# Antibody Fv mutations against a bacterial GIY-YIG domain-containing protein

Target, a bacterial GIY-YIG domain-containing protein: MHFAYMVRCSDNSLYSGYTKGNGPEKRIEMHNRGIGSKYTRARLPVKLVYFEKFQSKSEAMKREYAFKKLNKKQKEKLVKEFGME

Starting Fv, numbered sequentially along each chain: VH: DVQLQESGPSLVKPSQTLSLTCSVTGDSDGILQWSWIRKFPGNRLEYMGYVHINGGLYYNPSLKSRISITRDTSKNQYYLDLNSVTTEDTATYYCANGFANYWGQGTLVTVSA VL: DIVLTQSPATLSVTPGNSVSLSCRASQSLLPLIHWYQQKSHESPRLLIKAGKKLESGIPSRFSGSGSGTDFTLSINSVETEDFGMYFCQQYMSQPPTFGGGTKLEIK

The two are predicted to dock like this:
């Protein structure tokens, strides 16, 4: 399974990423242990606020790449519509 | 706010391509991906696929060989092409935003000889 | 694909009474379920997102609950404007899928 996801950081910013596995939860744990990324390490704790599940790595990576191109307003819109927060 | 409106033919012959347009008016910055959803007679709904504002695509595997979703950002229009239709494709077709928070009015397409 | 089974298929109710509509998933879900209302000749209207979050402009008599495989839409004190079709939709797994619907009608 492949996931494109976003987390809410402690400074209220959004960080987007890709992961594989049974869910994005292990990746969120890695972030909160300070071994996820440089960006999130400076902004702990983080919480999962958005994800999409894909069968293929290529579809998940395309989606994650598209998130990187969104501005903050657009990312906040996706998070609000998704409804996890 | 944003409005979505479907347009296209109401009758299509079997084996032809069903082509629909979704026209978007209002605050397009609030919509990041467009979805096509259809409702069959008997109230069964099927998610068909989406196009993302940056050109990303997803197609329901049940339709993958027949479906194409494209866009023209200069016209704020999004398109559905469904190839090789049969009477089983008779349905009301809706465009919607990516999580289907907002829906167009729907357009009934009948596939009949 | 995740199958959503809605029950009952038809629910007859006298206005003023409360009802619960069931949506059962073929596998365990996070409560990433939307609930829609569709009246005759109208498009679906989102009522509840993420299992329990009431959409802006929807009356507070609507609520959503549930987890795992069992999800519920509740309508407290049904009003005449509430009659119509109700659908659940999961959006956790691709493709998103819909339940078969419950028709809410006047008793």
């Amino acid at each position: 399974m492949h996931f494109a996801y976003m987390v809410r950081c402690s400074d209220n910013s959004l960080y987007s990423g890709y992961t594989k596995g049974n869910g994005p939860e292990k990746r969120i744990e890695m972030h909160n242990r300070g071994i996820g990324s440089k960006y999130t390490r400076a902004r702990l704790p983080v919480k999962l606020v958005y994800f999409e599940k894909f069968q293929s790595k290529s579809e998940a990576m395309k989606r994650e790449y598209a998130f990187k191109k969104l501005n903050k307003k657009q990312k906040e819109k996706l998070v609000k519509e998704f409804g996890m927060e | 706010d944003v409005q979505l409106q479907e347009s296209g033919p109401s009758l299509v012959k079997p084996s032809q391509t069903l082509s629909l347009t979704c026209s978007v008016t209002g605050d397009s910055d609030g919509i990041l991906q467009w979805s096509w959803i259809r409702k069959f007679p008997g109230n069964r709904l099927e998610y068909m696929g989406y196009v993302h504002i940056n050109g990303g695509l997803y197609y329901n595997p049940s339709l993958k060989s027949r479906i194409s979703i494209t866009r023209d950002t200069s016209k704020n229009q999004y398109y559905l092409d469904l190839n090789s239709v049969t009477t089983e494709d008779t349905a009301t077709y809706y465009c919607a935003n990516g999580f289907a928070n907002y829906w167009g009015q729907g357009t009934l397409v009948t596939v009949s000889a | 694909d995740i199958v959503l089974t809605q029950s009952p298929a038809t629910l007859s109710v006298t206005p003023g009474n409360s009802v619960s509509l069931s949506c059962r998933a073929s596998q365990s879900l996070l409560p990433l379920i939307h609930w829609y209302q569709q009246k005759s000749h109208e498009s679906p209207r989102l009522l509840i997102k993420a299992g329990k979050k009431l959409e802006s402009g929807i009356p507070s008599r609507f609520s959503g609950s549930g987890s795992g495989t069992d999800f519920t839409l509740s309508i407290n004190s049904v009003e005449t404007e509430d009659f119509g079709m109700y659908f659940c939709q999961q959006y956790m797994s691709q493709p998103p899928t819909f339940g078969g619907g419950t028709k809410l009608e006047i008793k």

All structures and effects on binding were computed by structure prediction, and none was measured.

## VL K49->D and VL Y91->N

Framework residue VL K49 hydrogen-bonded to the backbone of target K80. VL Y91, in CDR-L3, packed against target F82 and hydrogen-bonded to its backbone.

The mutant showed a loss in predicted affinity. It could not be placed reliably on the target. Both replacements were shorter and may have fallen out of reach of the backbone, but their effects could not be separated.

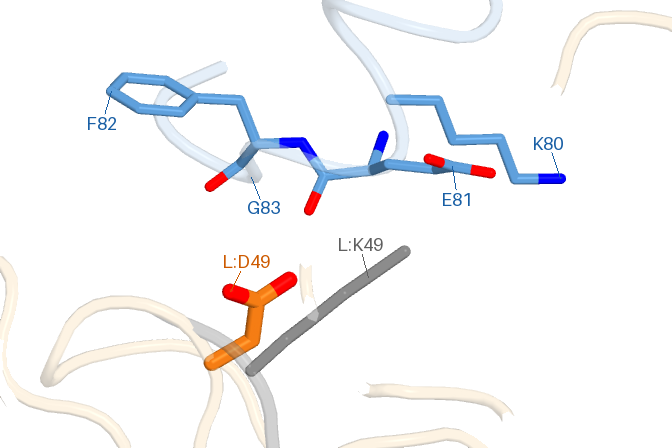
VL K49->D near target K80, E81, F82 and G83, with the old side chain gray, the new one orange and target residues blue. Each close-up shows one of several predicted models, with close polar atoms joined by dashes; the description keeps to bonds found in a majority of the models.

## VH H52->W and VL Y91->T

VH H52, in CDR-H2, packed against and hydrogen-bonded to target R63, while VL Y91 engaged target F82.

These mutations probably made no real difference to predicted affinity, and neither was kept. VH W52 lay against target R63, F67, L70 and L78, whereas VL T91 found no stable partner. The larger ring's hydrophobic packing may have offset the loss at F82.

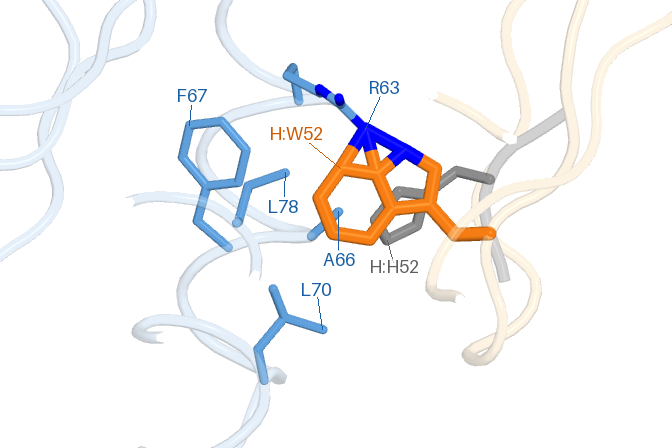
VH H52->W with target R63, A66, F67, L70 and L78.

## VH Q33->R and VH G56->Y

VH Q33, in CDR-H1, hydrogen-bonded to target R63. VH G56, in CDR-H2, had no consistent contact.

Predicted binding was improved, and the mutant became the parent sequence. VH R33 formed a salt bridge with target E52, despite lying near the positive target R63. VH Y56 hydrogen-bonded to target E59 and packed against target K62 and R63, whose long side chains offer an aromatic ring a surface to rest on. Either mutation could have supplied the gain.

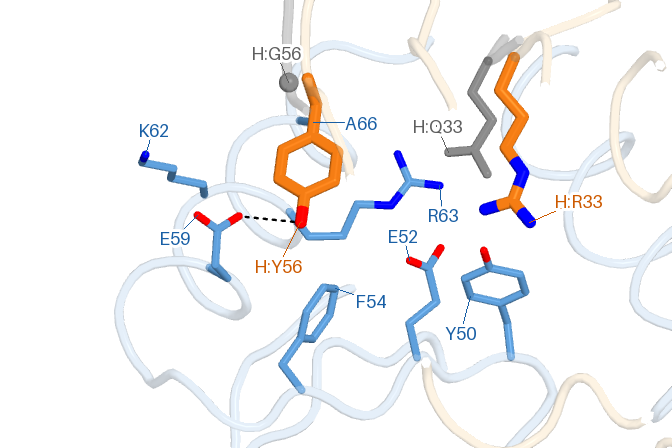
VH Q33->R and G56->Y with target Y50, E52, F54, E59, K62, R63 and A66.

## VH Y56->R and VH G98->E

VH Y56 contacted target E59, K62 and R63, and VH G98, in CDR-H3, only grazed target E81.

The result was a large loss in predicted affinity, with no dependable pose. Charge repulsion was a plausible cause at either site, since the arginine was introduced near target K62 and R63 and the glutamate near target E81.

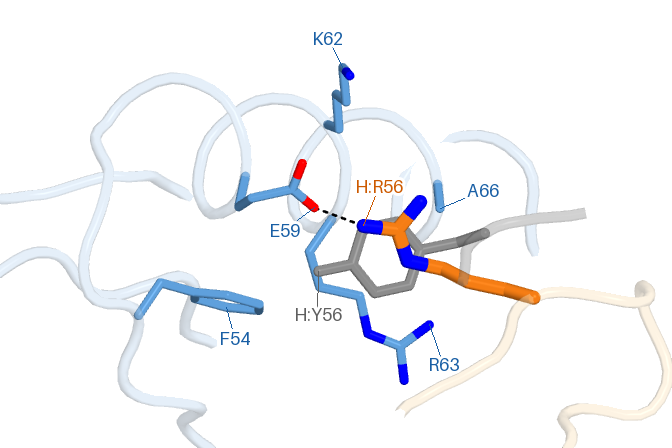
VH Y56->R with target F54, E59, K62, R63 and A66.

## VH L32->H and VL A50->H

VH L32, in CDR-H1, packed against target Q74 and L78. VL A50, in CDR-L2, rested on target G83.

Affinity probably fell sharply, judging by the prediction, and the binding mode became uncertain. A polar ring may have suited target L78 poorly, or may have been too bulky for the close approach to G83.

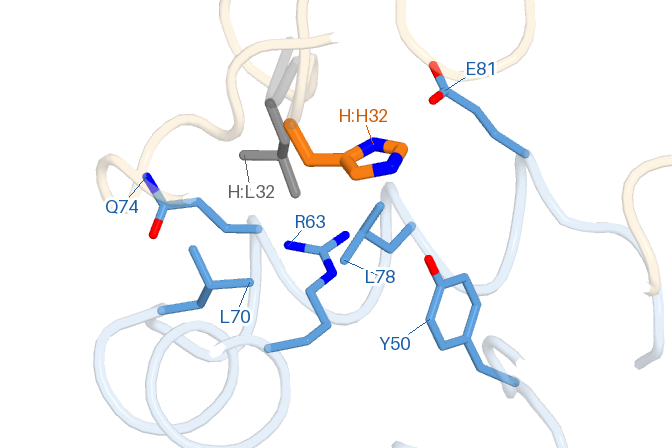
VH L32->H, overlaid on the parent pose, with target Y50, R63, L70, Q74, L78 and E81.

## VH L32->P and VH N54->V

VH L32 lay against target Q74 and L78, and VH N54, in CDR-H2, hydrogen-bonded to the backbone of target A66.

Modelled binding was improved, and both mutations entered the parent sequence. VH P32 packed against target K77 and L78, and VH V54 against target A66. VH N97 and N101 gained hydrogen bonds to target E81, while VH Y56 lost its bond to target E59. Compact nonpolar residues may have fitted these helical surfaces better, and proline may also have stiffened CDR-H1.

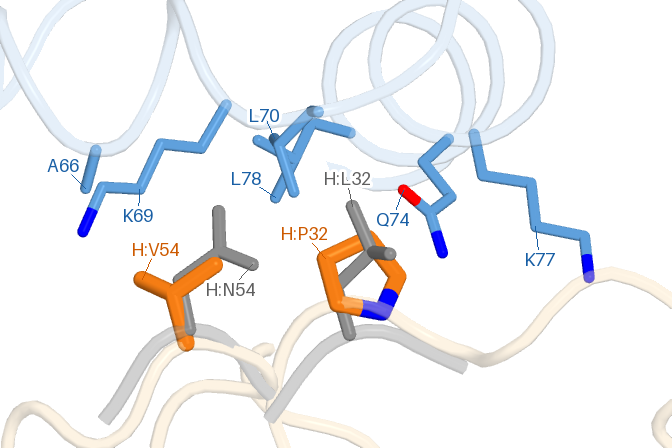
VH L32->P and N54->V with target A66, K69, L70, Q74, K77 and L78.

## VH G30->S and VH I53->V

VH G30, in CDR-H1, brushed target Q74 and K77. VH I53, in CDR-H2, lightly contacted target L70 and Q74.

Predicted affinity was at parity, and the parent sequence was retained. VH S30 packed against target K73, but the salt bridge from VH D29 to that lysine disappeared, possibly an even trade. VH V53 remained as peripheral as the isoleucine.

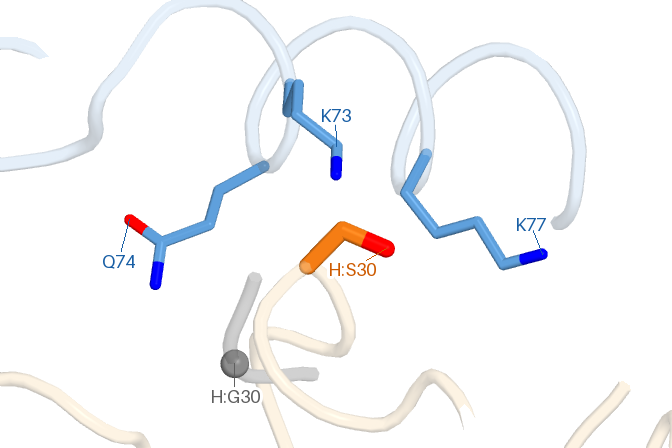
VH G30->S with target K73, Q74 and K77.

## VH A100->L and VL I33->L

Neither VH A100, in CDR-H3, nor VL I33, in CDR-L1, made a lasting contact with the target.

There was probably no real change in computed affinity, and the mutant was set aside. Both leucines stayed out of the interface. VL K53 gained a hydrogen bond to the backbone of target M84, while VL A50 lost its packing on target G83.

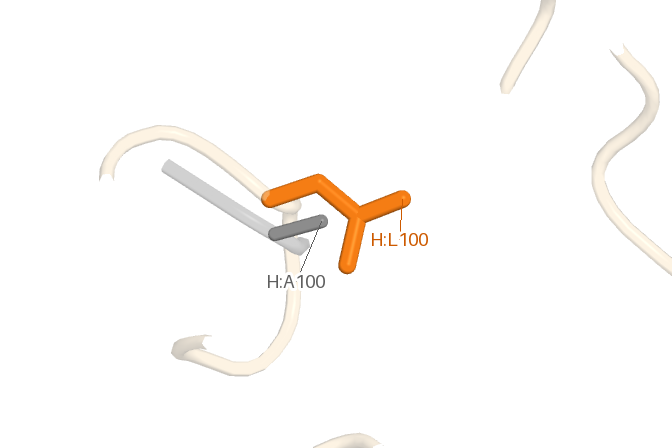
VH A100->L, with no target residue close enough to be shown.

## VH F99->I and VL Y91->F

VH F99, in CDR-H3, packed against target Y50, E81 and F82. VL Y91 also lay against F82 and hydrogen-bonded to its backbone.

Predicted binding was severely impaired. VH I99 still touched target E81 and F82, adding a backbone hydrogen bond to E81, but no longer reached target Y50. VL F91 kept its packing but lacked the hydroxyl for the hydrogen bond. VH N97, N101 and Y102 all lost their bonds to E81. Because VL T91 had been tolerated in a different pairing, the change at VH F99 was a plausible cause, though it was not isolated.

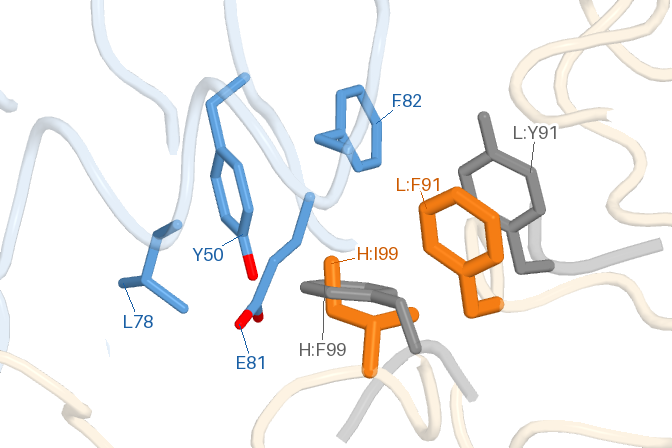
VH F99->I and VL Y91->F with target Y50, L78, E81 and F82.

## VH H52->E and VL G51->A

In this parent sequence, VH H52 packed against target L70. VL G51, in CDR-L2, had no regular target partner.

The mutant showed a gain in predicted affinity and became the parent sequence. VH E52 formed a salt bridge with target R63, while VL A51 remained out of contact. VH R33 gained a hydrogen bond to target Y50, and VH V54 packed against target L70, although VH N101 and Y102 lost bonds to target E81. The new carboxylate may have eased the repulsion between VH R33 and target R63, but an indirect effect of the alanine could not be excluded.

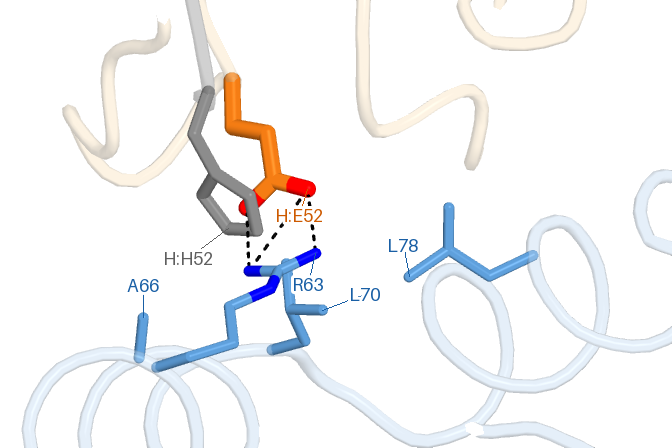
VH H52->E with target R63, A66, L70 and L78.

## VH D29->E and VH R33->Y

VH D29, in CDR-H1, formed a salt bridge with target K73. VH R33 paired with target E52 and hydrogen-bonded to target Y50, close to target R63.

The prediction pointed to a probable large loss in affinity. VH E29 preserved the bridge to K73, whereas VH Y33 packed against target L78 and gave up the arginine's polar contacts. Losing those was the likelier cause, even though the like-charge clash with R63 was relieved.

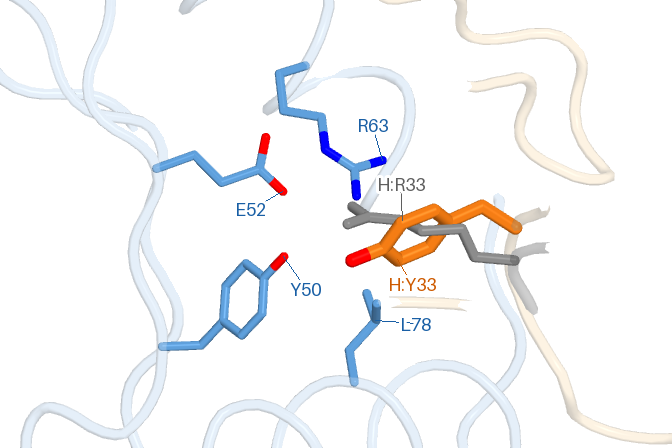
VH R33->Y with target Y50, E52, R63 and L78.

## VH I53->V and VL S93->Q

VH I53 lay at the fringe of target L70 and Q74. VL S93, in CDR-L3, only just reached target K53.

Computed binding was improved, and both mutations were carried into the parent sequence. VL Q93 hydrogen-bonded to target K53, while VH V53 merely grazed target Q74. The valine had appeared earlier in a neutral mutant, so the glutamine's longer reach was the more likely explanation.

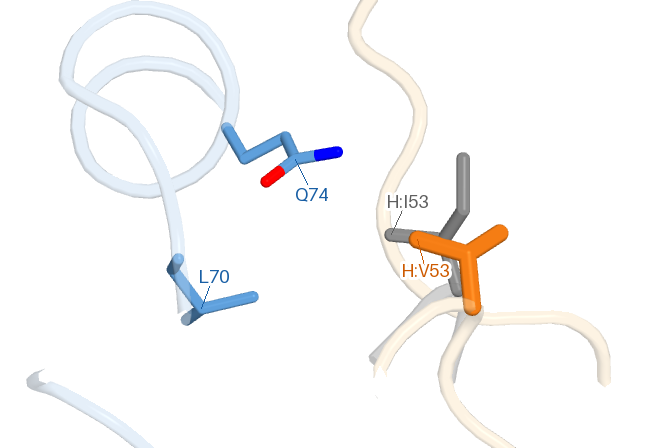
VH I53->V with target L70 and Q74.

## VH Y56->R and VL L30->F

VH Y56 packed against target K62, R63 and A66. VL L30, in CDR-L1, packed against target F51.

This pair gave a loss in predicted affinity. VH R56 formed a salt bridge with target E52 but pressed against the like-charged target R63, and VH R33 lost its bond to target Y50. VL F30 extended its packing to target E25 and M84. Both mutants containing VH R56 fared worse, suggesting that further positive charge was unwelcome here, although neither tested it alone.

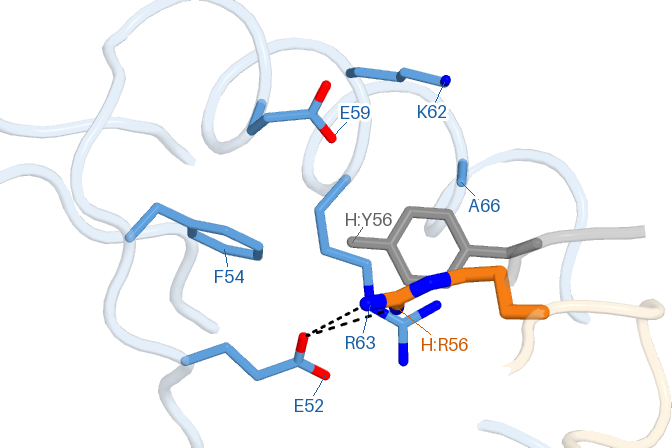
VH Y56->R with target E52, F54, E59, K62, R63 and A66.

## VH G30->S and VH N101->D

VH G30 made glancing contact with target K73, Q74 and K77. VH N101, in CDR-H3, packed against target E81.

Predicted affinity was probably no different, and the parent sequence stood. VH S30 again packed against target K73 as the VH D29 salt bridge was lost. VH D101 stayed against E81 despite their shared negative charge.

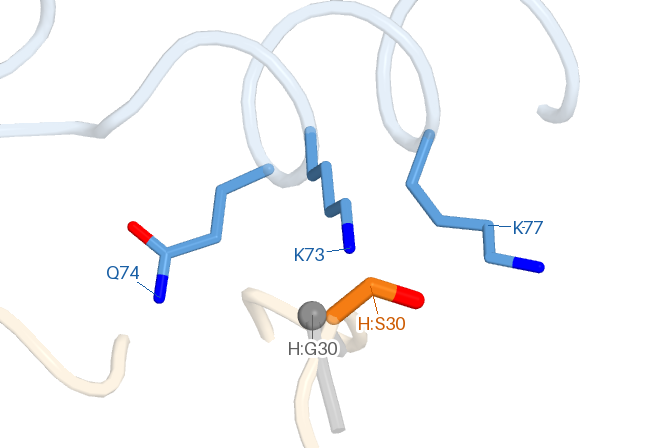
VH G30->S with target K73, Q74 and K77.

## VH N101->D and VL I33->L

VH N101 rested against target E81, and VL I33 had no stable target contact.

Modelled binding was preserved, and neither mutation was adopted. VH D101 kept the packing, and VL L33 touched nothing consistently. The contacts did not explain why the neighboring acids carried no evident penalty.

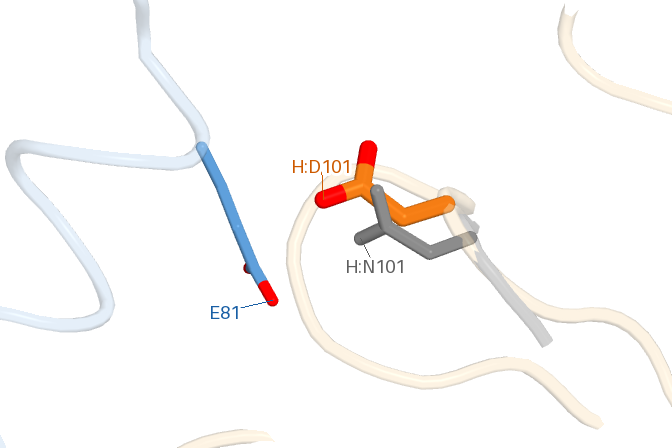
VH N101->D with target E81.

## VL K52->T and VL P96->F

VL K52, in CDR-L2, and VL P96, in CDR-L3, both lacked persistent target contacts.

The mutant was at parity in predicted affinity and was not carried forward. Neither replacement engaged the target, which probably explained why removing a charge and adding a ring mattered so little.

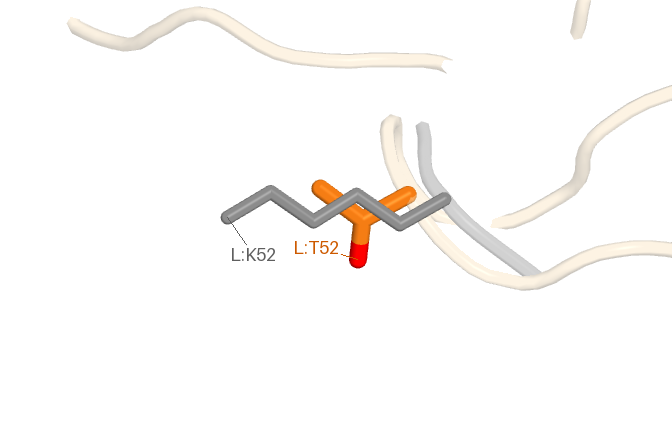
VL K52->T, with no target residue near enough to be drawn.

## VH N101->D and VL P31->K

VH N101 packed against target E81, while VL P31, in CDR-L1, made no steady contact.

The prediction suggested no real difference in affinity, leaving the parent sequence unchanged. VH D101 this time formed a salt bridge with target K77, which may have offset its proximity to E81. VL K31 found no partner.

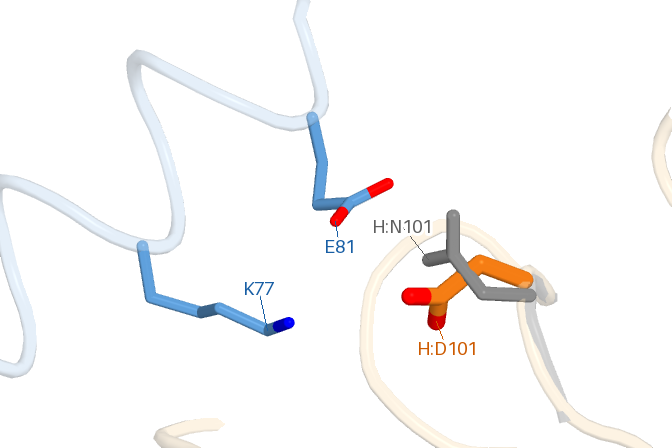
VH N101->D with target K77 and E81.

## Final design and target preferences

The best design carried VH L32->P, Q33->R, H52->E, I53->V, N54->V and G56->Y, with VL G51->A and S93->Q. Its interface was modelled with confidence, and its predicted binding was far better than that of the starting Fv.

Final Fv: VH: DVQLQESGPSLVKPSQTLSLTCSVTGDSDGIPRWSWIRKFPGNRLEYMGYVEVVGYLYYNPSLKSRISITRDTSKNQYYLDLNSVTTEDTATYYCANGFANYWGQGTLVTVSA VL: DIVLTQSPATLSVTPGNSVSLSCRASQSLLPLIHWYQQKSHESPRLLIKAAKKLESGIPSRFSGSGSGTDFTLSINSVETEDFGMYFCQQYMQQPPTFGGGTKLEIK

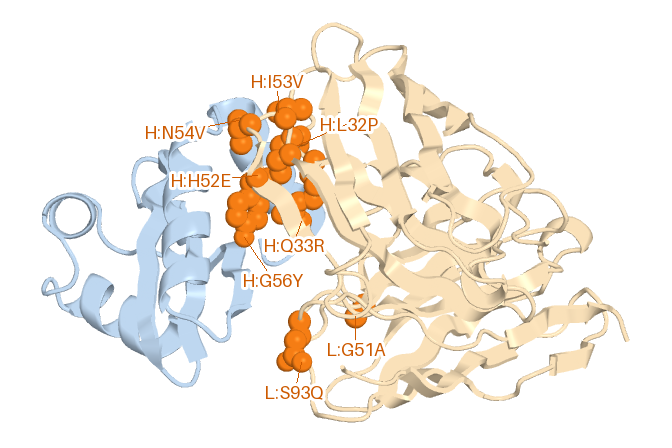
The final complex, with the target pale blue, the binder pale orange and side chains that differ from the start as orange spheres.

The predictions favored complementary charges at target E52 and R63, supplied by VH R33 and VH E52, respectively. Along the target helices, they favored an aromatic VH Y56 against K62, R63 and A66, and compact nonpolar residues at VH P32 and V54 against L78 and L70. An acid at VH 29 paired with target K73.

The target's aromatic patch of Y50, F51 and F82 was covered by VH F99 and VL L30, L32, Y91 and M92. Around it, the favored design kept a small VL A50 against target G83 and placed a long polar VL Q93 within reach of target K53.

Because mutations were tested in pairs, individual preferences remained inferences. The predictions argued against arginine at VH 56, tyrosine in place of VH R33, and changing VH F99 to isoleucine together with VL Y91 to phenylalanine. Mutants with histidines at VH 32 and VL 50, glutamate at VH 98, or shortened side chains at both VL 49 and 91 were also disfavored. Mutations confined to residues outside the interface offered no predicted benefit.